# Nanobody mutations against a Flavobacteriaceae winged helix-turn-helix transcriptional regulator

Target sequence: MTKKSYCPVYQSLNTIGDKWSLIIIRDIIYHRKHHFNDFLSSKEKISKSTLSNRLKKLVENGIIMKVPDASHKQKNKYVLTLKGIELVPIIAELYLFSGSLDDVNMSLNDNRLVRAFIDDKTNFINISKKYLIEETEKVFEDYPELLIQQ

Starting nanobody (numbered sequentially, not by an antibody scheme): QVQLQESGGGTVQPGGSLKLSCSAAPEPGTKIKTTGWFRQAPGQEREFVAGINWKSGNTYYADSVKGRFTISRDNAMNAVYLQMNSVKAEDTAVYYCAALARVRSRKSYSLYVYWGQGTQVTVSS

Modelled complex:
């Protein structure tokens, strides 16, 4: 039997502690990706099998939830839960930490995001969270059965 | 914060009726957005029964209760009701009220989901 660490950081990493999970969360927060094929289009080139596994894990851990997409046949729409929205500061710190790395190339959009976090981290995090909270509120208004996942 | 209290549970005969109530006591600056009823039978997972949006009044029902149960609300009383008609043995469960509420703070808006303690409904002859 493998003993589990009681460290809070270790326990958090069991939920979000792989790069693909964090890339999916980044994509929902800052690239407005919600569907399986949206996540496949990221430049990091996640495989279909890895993506499927990580989406399932994030749903099971209550970080994201599936929402019916009335405008499409059987496409699942993935949105952050209220718990998942609390990961915004973590993604923000990853953007900021990248400034400490050598030889980092950034897209124009990523450079803009890093500058926003540098200028006023607390405010930009709060703006991001407000937008996501409003989206999630609408989900629960349209699909009250999803309250069970709280 | 919102405190939720269910009432009205009890024993009812198959085919009978029962009305559940959930009184909500939101603190100042807290607004209820959506409420719903959920239930859990012994050995089963909790499941959705019915929901109502407080602004629009739109209602939602699980297929298993559609046509038999009616959710309603009273905005003045901060209450939500579940009228259970034509009850069946499979409706035996603990019924829970849940509410999505927006809590205003000085610098942000937050959403929270609150749960009641549950009320037992038993359908038996």
């Amino acid at each position: 039997m493998t003993k589990k660490s009681y460290c809070p950081v270790y326990q958090s990493l069991n939920t979000i502690g792989d790069k693909w999970s964090l890339i999916i969360i980044r994509d929902i927060i800052y690239h407005r990706k919600h569907h399986f094929n949206d996540f496949l289009s990221s430049k990091e080139k996640i495989s279909k099998s890895t993506l499927s596994n990580r989406l399932k894990k994030l749903v099971e851990n209550g970080i994201i939830m599936k929402v019916p997409d009335a405008s499409h046949k059987q496409k699942n729409k993935y949105v952050l839960t209220l718990k998942g929205i609390e990961l915004v500061p973590i993604i923000a710190e990853l953007y900021l930490f990248s400034g400490s790395l050598d030889d980092v190339n950034m897209s124009l959009n990523d450079n803009r995001l890093v500058r926003a976090f540098i200028d006023d981290k607390t405010n930009f995090i709060n703006i991001s969270k407000k937008y996501l909270i409003e989206e999630t509120e609408k989900v629960f208004e349209d699909y009250p059965e999803l309250l069970i996942q709280q | 914060q919102v405190q939720l209290q269910e009432s009205g549970g009890g024993t009812v005969q198959p085919g009978g009726s029962l009305k559940l109530s959930c009184s909500a006591a939101p603190e100042p600056g807290t607004k209820i957005k959506t409420t719903g009823w959920f239930r859990q039978a012994p050995g089963q997972e909790r499941e959705f029964v019915a929901g109502i949006n407080w602004k629009s009044g739109n209602t939602y029902y699980a297929d298993s209760v559609k046509g038999r149960f009616t959710i309603s609300r009273d905005n003045a009383m901060n209450a939500v009701y579940l009228q259970m008609n034509s009850v069946k043995a499979e409706d035996t469960a603990v019924y829970y009220c849940a509410a999505l509420a927006r809590v205003r703070s000085r610098k942000s808006y937050s959403l929270y989901v609150y749960w009641g303690q549950g009320t037992q409904v038993t359908v038996s002859s």

All structures and binding effects described here come from predictions rather than measurements.

## Y60I, L100A and L111W

The candidate with Y60I, L100A and L111W came out far behind the starting design, the first reference, in the prediction. Originally, binder Tyr60 in CDR2 hydrogen-bonded to the backbone of target Glu141. In CDR3, Leu100 lay against target Phe140 and Leu147, and Leu111 against Leu82, Ile133 and Glu137. The mutant could not be placed reliably, so lost hydrogen bonding, reduced packing and crowding by tryptophan were only possible explanations.

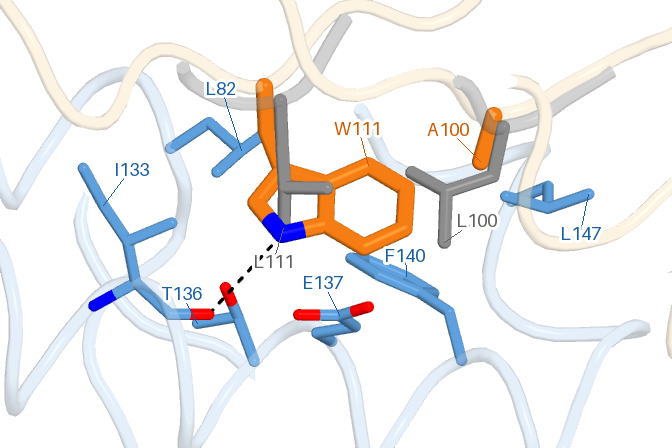
L111W and L100A near target Leu82, Ile133, Phe140 and Leu147, with old side chains gray, new ones orange and target residues blue. Here and below, any dashes link polar atoms that lie close in one sampled model; the text goes by what most predictions agree on, which may be fewer bonds.

## N53L, Y60R and L111F

Predicted affinity was much lower with N53L, Y60R and L111F. Binder Asn53 in CDR2 had only grazed target Glu141, whereas Tyr60 and Leu111 had been well engaged. No dependable complex emerged to show the new contacts. This candidate shared with the previous one the removal of Tyr60 and an aromatic ring at 111, making those changes suspects.

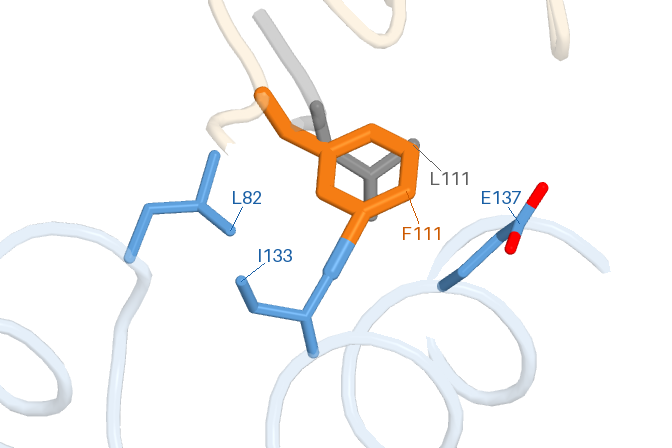
L111F beside target Leu82, Ile133 and Glu137.

## L100H and R102S

Together, L100H and R102S were predicted to be severely damaging. Histidine put a polar ring where the binder's leucine had met hydrophobic target Phe140 and Leu147. Serine could not reproduce the salt bridge from CDR3 Arg102 to target Glu137. Either loss might have mattered, but the binding geometry was too uncertain to tell.

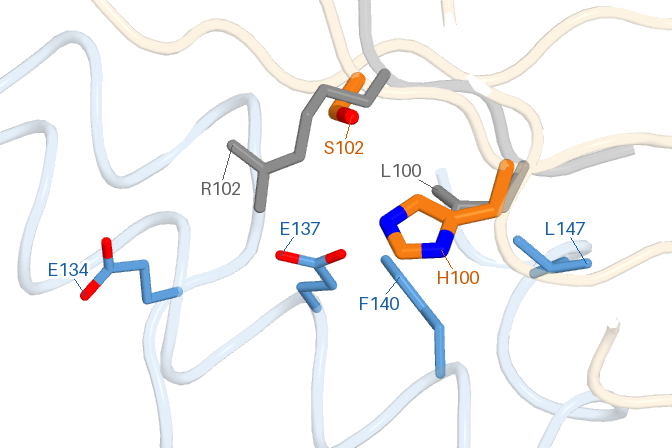
L100H and R102S near target Glu137, Phe140 and Leu147.

## G51P and Y60R

The G51P and Y60R candidate was predicted to bind more weakly. In CDR2, Pro51 rested against target Pro144 and Glu145, where glycine had made little contact. Arg60 formed a salt bridge with Glu145 and hydrogen-bonded to the backbone of Asp142 instead of Glu141. Meanwhile, binder framework residues Phe38 and Phe48 lost contact with Glu145 and Pro144, respectively, suggesting that the new interactions displaced useful ones.

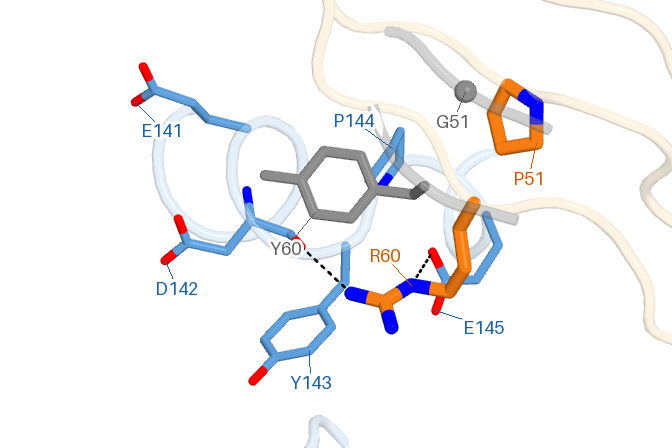
Y60R and G51P along target Glu141 to Glu145.

## N53V, Y109T and V113L

Combining N53V, Y109T and V113L was predicted to boost binding, and this candidate became the reference. Binder Val53 settled against target Glu141. In CDR3, Tyr109 had leaned on target Lys130, while Thr109 met Ile133 and made a backbone hydrogen bond to Lys129. The longer Leu113 added target Leu147 to the existing Gln150 contact.

Binder Ser110 also gained a hydrogen bond to Lys129, although framework Phe38 and Trp115 lost some packing. A closer CDR3 fit plausibly helped, but no mutation was tested alone.

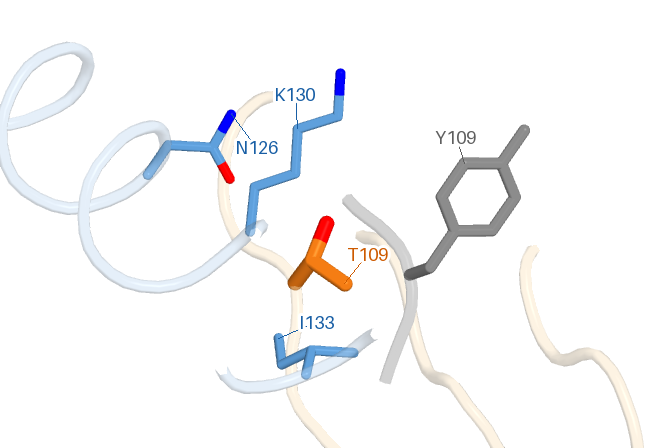
Y109T near target Asn126, Lys130 and Ile133.

## S110I and Y112L

With S110I and Y112L, the next candidate came out behind in the prediction. Binder Ser110 had hydrogen-bonded to target Glu86 and Lys129, whereas isoleucine, lacking a hydroxyl, merely brushed Ile133. Neighboring Thr109 lost its hold on Lys129 and Ile133 too. Since binder Tyr112 had hardly reached target Leu82, the detachment of Leu112 seemed a less likely cause than the lost polar contacts.

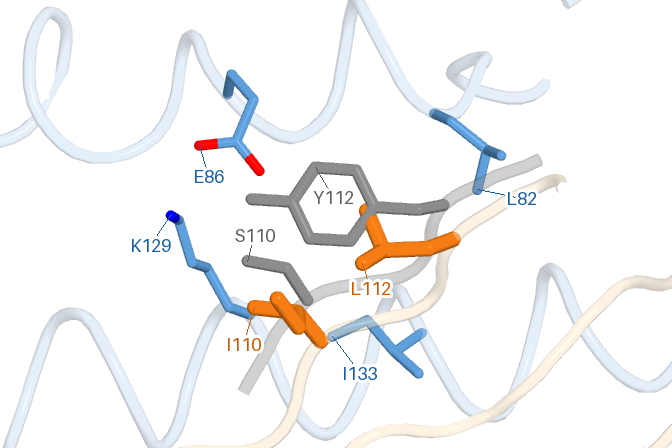
S110I and Y112L near target Leu82, Glu86, Lys129 and Ile133.

## R102H and S110N

The pair R102H and S110N was predicted to diminish binding. Binder His102 offered target Glu137 a hydrogen bond in place of arginine's salt bridge. Asn110, although polar, did not recreate serine's bonds to target Glu86 and Lys129, and binder Thr109 again lost its backbone bond. With both isoleucine and asparagine disrupting this network, serine's small size may have mattered along with its hydroxyl.

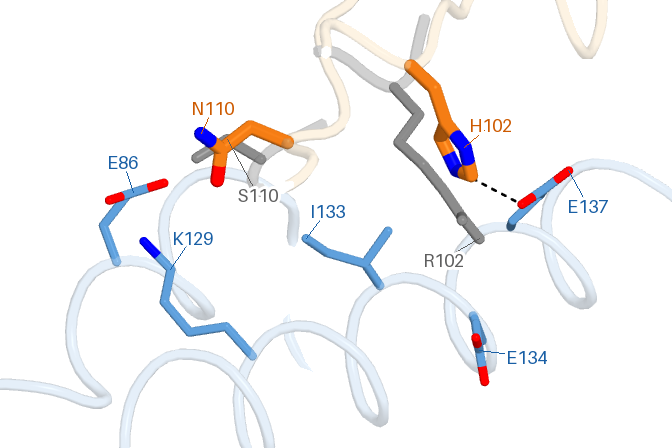
R102H and S110N near target Glu86, Lys129 and Glu137.

## K107G and S108L

Predicted affinity was higher with K107G and S108L, giving a new reference. Both CDR3 residues had previously only skimmed the target. Now Gly107 made a backbone hydrogen bond to target Asn126, and Leu108 nestled against Thr122 and Ile125. Glycine may have let the loop approach the helix, while leucine supplied the hydrophobic surface that serine lacked.

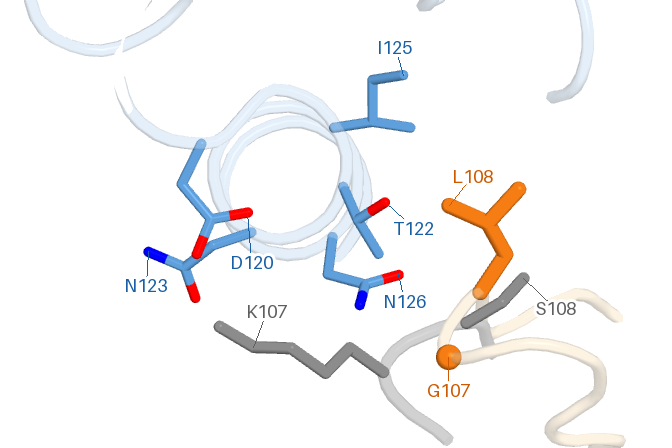
K107G and S108L beside target Thr122, Ile125 and Asn126.

## Y60N and Y112K

Adding Y60N and Y112K was predicted to be advantageous, and both were carried into the reference. Binder Asn60 kept tyrosine's hydrogen bond to the target Glu141 backbone and its Pro144 contact, while giving up packing against Glu141 and Asp142. Lys112, like tyrosine, stayed at the fringe of target Leu82.

The mutated residues' contacts did not explain the gain. It may have been indirect, since binder Arg102 now lay along target Ile133 and Glu137, and Trp115 regained Ile148.

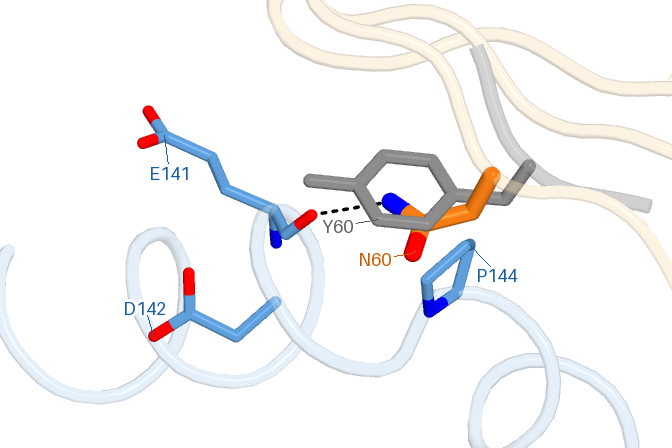
Y60N beside target Glu141, Asp142 and Pro144.

## T109S and L111F

A candidate carrying T109S and L111F was predicted to bind far more weakly. In the reference, binder Thr109 made backbone hydrogen bonds to target Asn126 and Lys129 and touched Ile133, while Leu111 sat among Leu82, Ile133, Thr136 and Glu137. The mutant's placement was unreliable. Serine removed only a methyl group, so phenylalanine, already part of one large setback, was the likelier culprit.

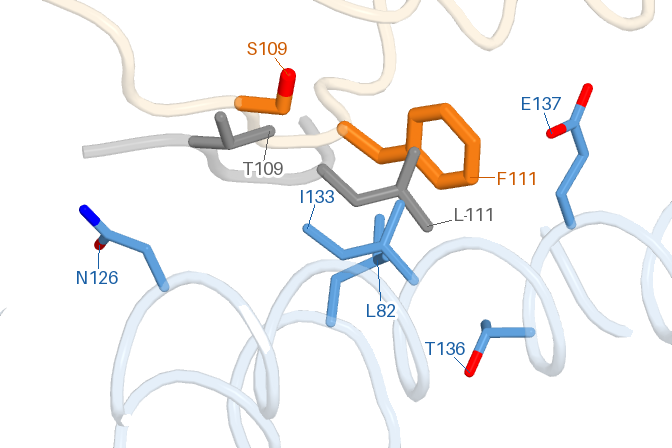
L111F and T109S near target Leu82, Asn126, Ile133, Thr136 and Glu137.

## K33S and T109E

K33S with T109E was predicted to be tolerated, with essentially no change, and the reference stayed. In CDR1, Ser33 touched target Glu137 as lysine had. Binder Glu109 preserved both backbone hydrogen bonds and rested on target Asn126 instead of Ile133. Position 109 probably accepted such a different side chain because those bonds came from its main chain.

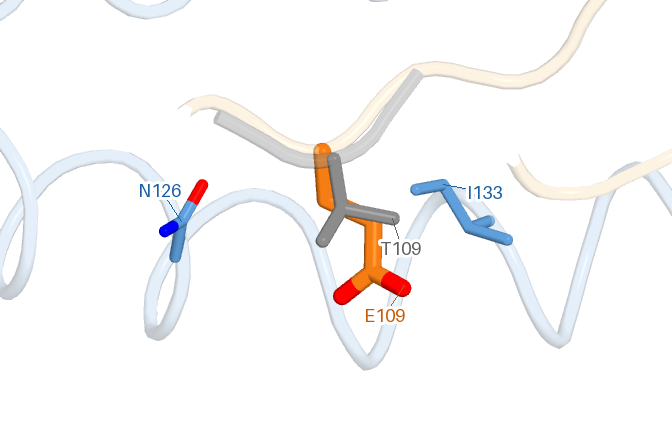
T109E near target Asn126 and Ile133.

## L100F and L113G

Introducing L100F and L113G left predicted affinity lower. Binder Phe100 kept leucine's contacts with target Leu82, Phe140 and Leu147 and added Glu137, but Gly113 had no side chain to cover Leu147. Binder Arg102 also lost its packing, and Ser110 its bond to target Glu86. The larger ring may have shifted CDR3, or glycine may have loosened it.

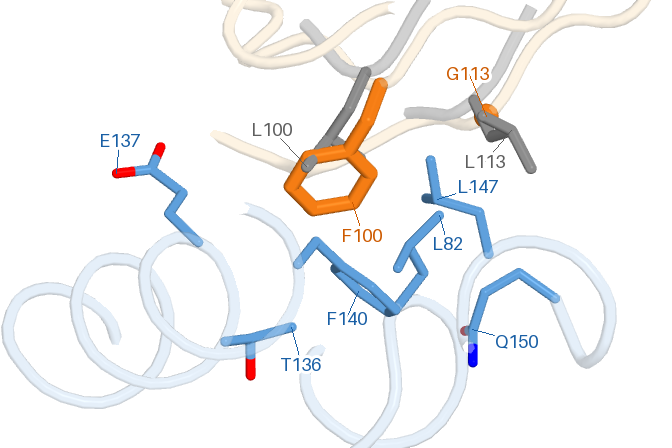
L100F and L113G near target Leu82, Glu137, Phe140 and Leu147.

## T34V, N60Y and R106G

The combination of T34V, N60Y and R106G came out about level in the prediction and was not kept. Val34 in CDR1 firmed up a faint contact with target Glu141, while Gly106 in CDR3 dropped one with Thr122. Binder Tyr60 restored its broader packing and kept the Glu141 backbone bond, but Trp115 lost target Ile148. Unless the effects canceled, asparagine and tyrosine served similarly at 60.

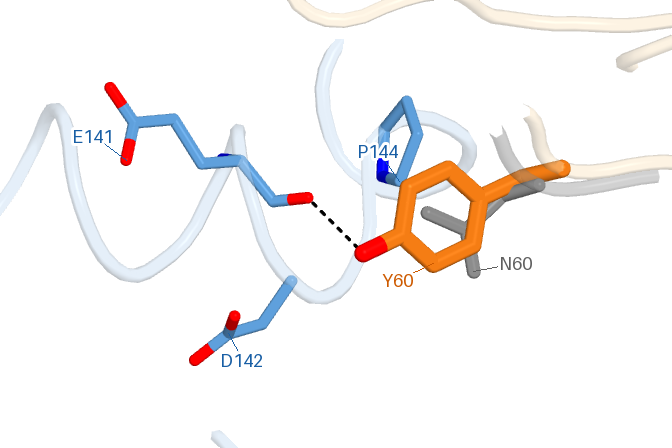
N60Y beside target Glu141, Asp142 and Pro144.

## L100P and L111Y

The L100P and L111Y mutations were predicted to be damaging. Binder Pro100 retained target Leu147 but no longer reached Leu82 or Phe140. Tyr111 kept leucine's partners and extended to Phe140, perhaps using space that proline had vacated. An aromatic ring could therefore be accommodated here, but binder Arg102, Leu108 and Trp115 all lost packing, suggesting a poorer overall fit.

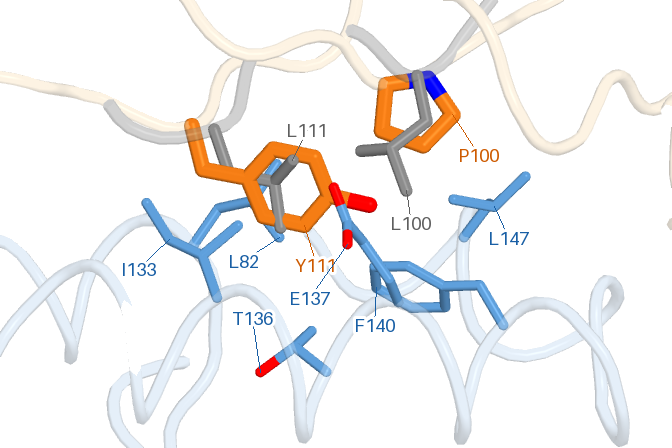
L111Y and L100P among target Leu82, Ile133, Phe140 and Leu147.

## R106K, G107K and L111R

With R106K, G107K and L111R, the candidate fell far behind in the prediction. Neither lysine held onto the target, and the backbone bond from binder position 107 to target Asn126 disappeared. Arg111 formed a salt bridge with target Glu137 but lost Thr136, while binder Leu100 and Arg102 shed packing contacts. Placing a charge beside hydrophobic target Leu82 and Ile133 may have cost more than the bridge returned.

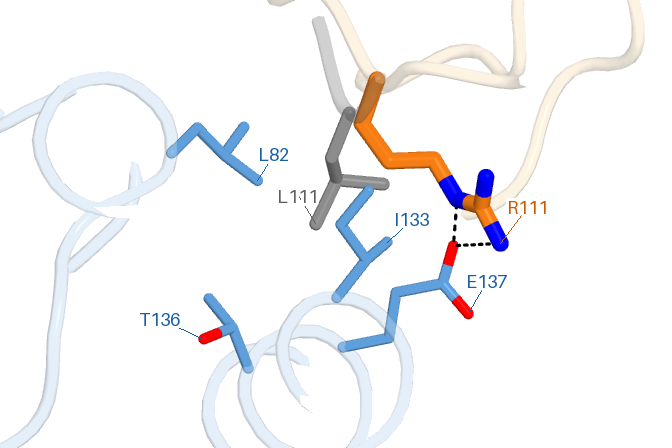
L111R among target Leu82, Ile133, Thr136 and Glu137.

## V53R and G107T

Mutations V53R and G107T were predicted to diminish binding sharply. Binder Arg53 kept valine's contact with target Glu141, bonded to its backbone and formed a salt bridge with Asp142. However, binder Asn60 lost its own bond to that backbone, and Arg102 lost packing. Thr107 retained the bond to target Asn126. Arginine may have competed with Asn60, or threonine strained the loop, but the contacts did not fully explain so large a drop.

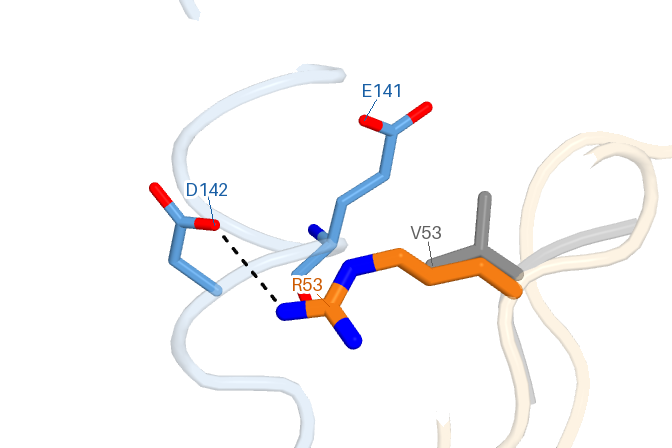
V53R beside target Glu141 and Asp142.

## G51N, K112E and L113M

Weaker binding was predicted for G51N, K112E and L113M. Binder Asn51 pressed more closely than glycine against target Pro144, Glu112 remained peripheral to Leu82, and Met113 kept leucine's Leu147 contact. The clear loss was the hydrogen bond from binder Ser110 to target Glu86. A negative charge at 112 might have been unwelcome near this acidic surface, though that mutation was not isolated.

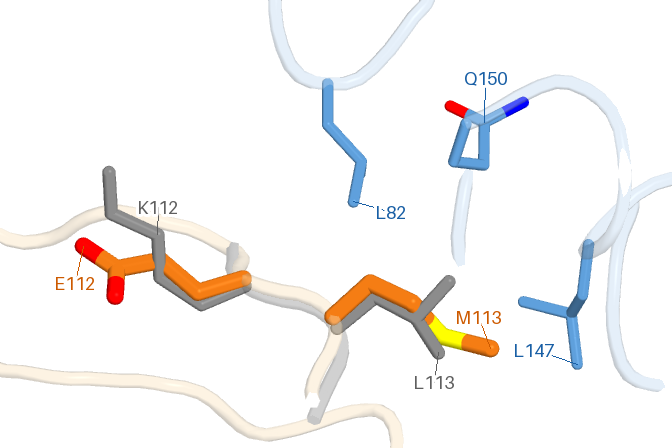
L113M and K112E near target Leu82, Leu147 and Gln150.

## L111Y and L113Y

Predicted affinity was far lower with L111Y and L113Y. Bulky rings replaced the binder leucines that had covered the target's Leu82 and Ile133 patch and Leu147, and no trustworthy binding arrangement emerged. Tyr111 had found a place alongside the smaller Pro100, so keeping Leu100 while enlarging both 111 and 113 may have overcrowded the interface.

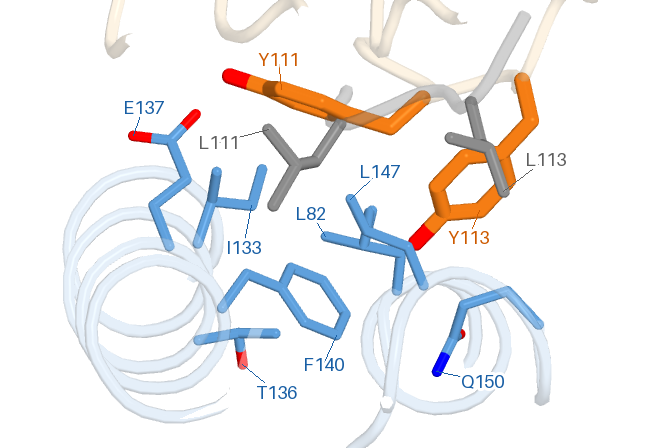
L111Y and L113Y near target Leu82, Ile133, Phe140 and Leu147.

## The final design and what the predictions favored

The best design carried N53V, Y60N, K107G, S108L, Y109T, Y112K and V113L. It was predicted to bind much more tightly than the starting nanobody, with a confidently modelled interface.

Final sequence: QVQLQESGGGTVQPGGSLKLSCSAAPEPGTKIKTTGWFRQAPGQEREFVAGIVWKSGNTNYADSVKGRFTISRDNAMNAVYLQMNSVKAEDTAVYYCAALARVRSRGLTSLKLYWGQGTQVTVSS

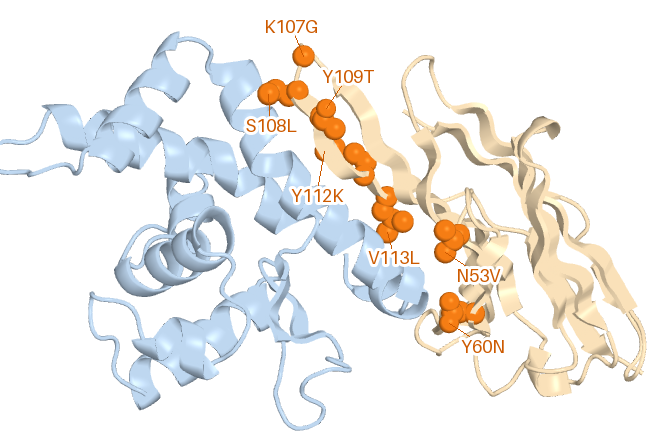
The whole final complex, with the target pale blue, the binder pale orange and side chains that differ from the start as orange spheres.

The predictions favored leucines at binder positions 100, 108, 111 and 113, covering a largely helical target surface that included Leu82, Ile125, Ile133, Phe140 and Leu147. Framework Phe38, Arg46, Phe48 and Trp115 extended that coverage across target Pro144, Glu145, Leu147 and Ile148.

The favored polar contacts were binder Arg102 with target Glu137, the small Ser110 with Glu86, and Asn60 or Tyr60 with the Glu141 backbone, with compact Val53 nearby. Gly107 and residue 109 held the Asn126 to Lys129 stretch through their backbones. Side-chain choice appeared freer at 33 and 109.

Because mutations came in groups, individual preferences remained inferences. The predictions disfavored aromatic or charged residues at 111, replacing Leu100, Arg102 or Ser110, and enlarging Gly51 or Gly107. They also argued against adding arginines at 53, 60 or 111 to reach the target's acidic residues, since each new salt bridge came with the loss of established contacts.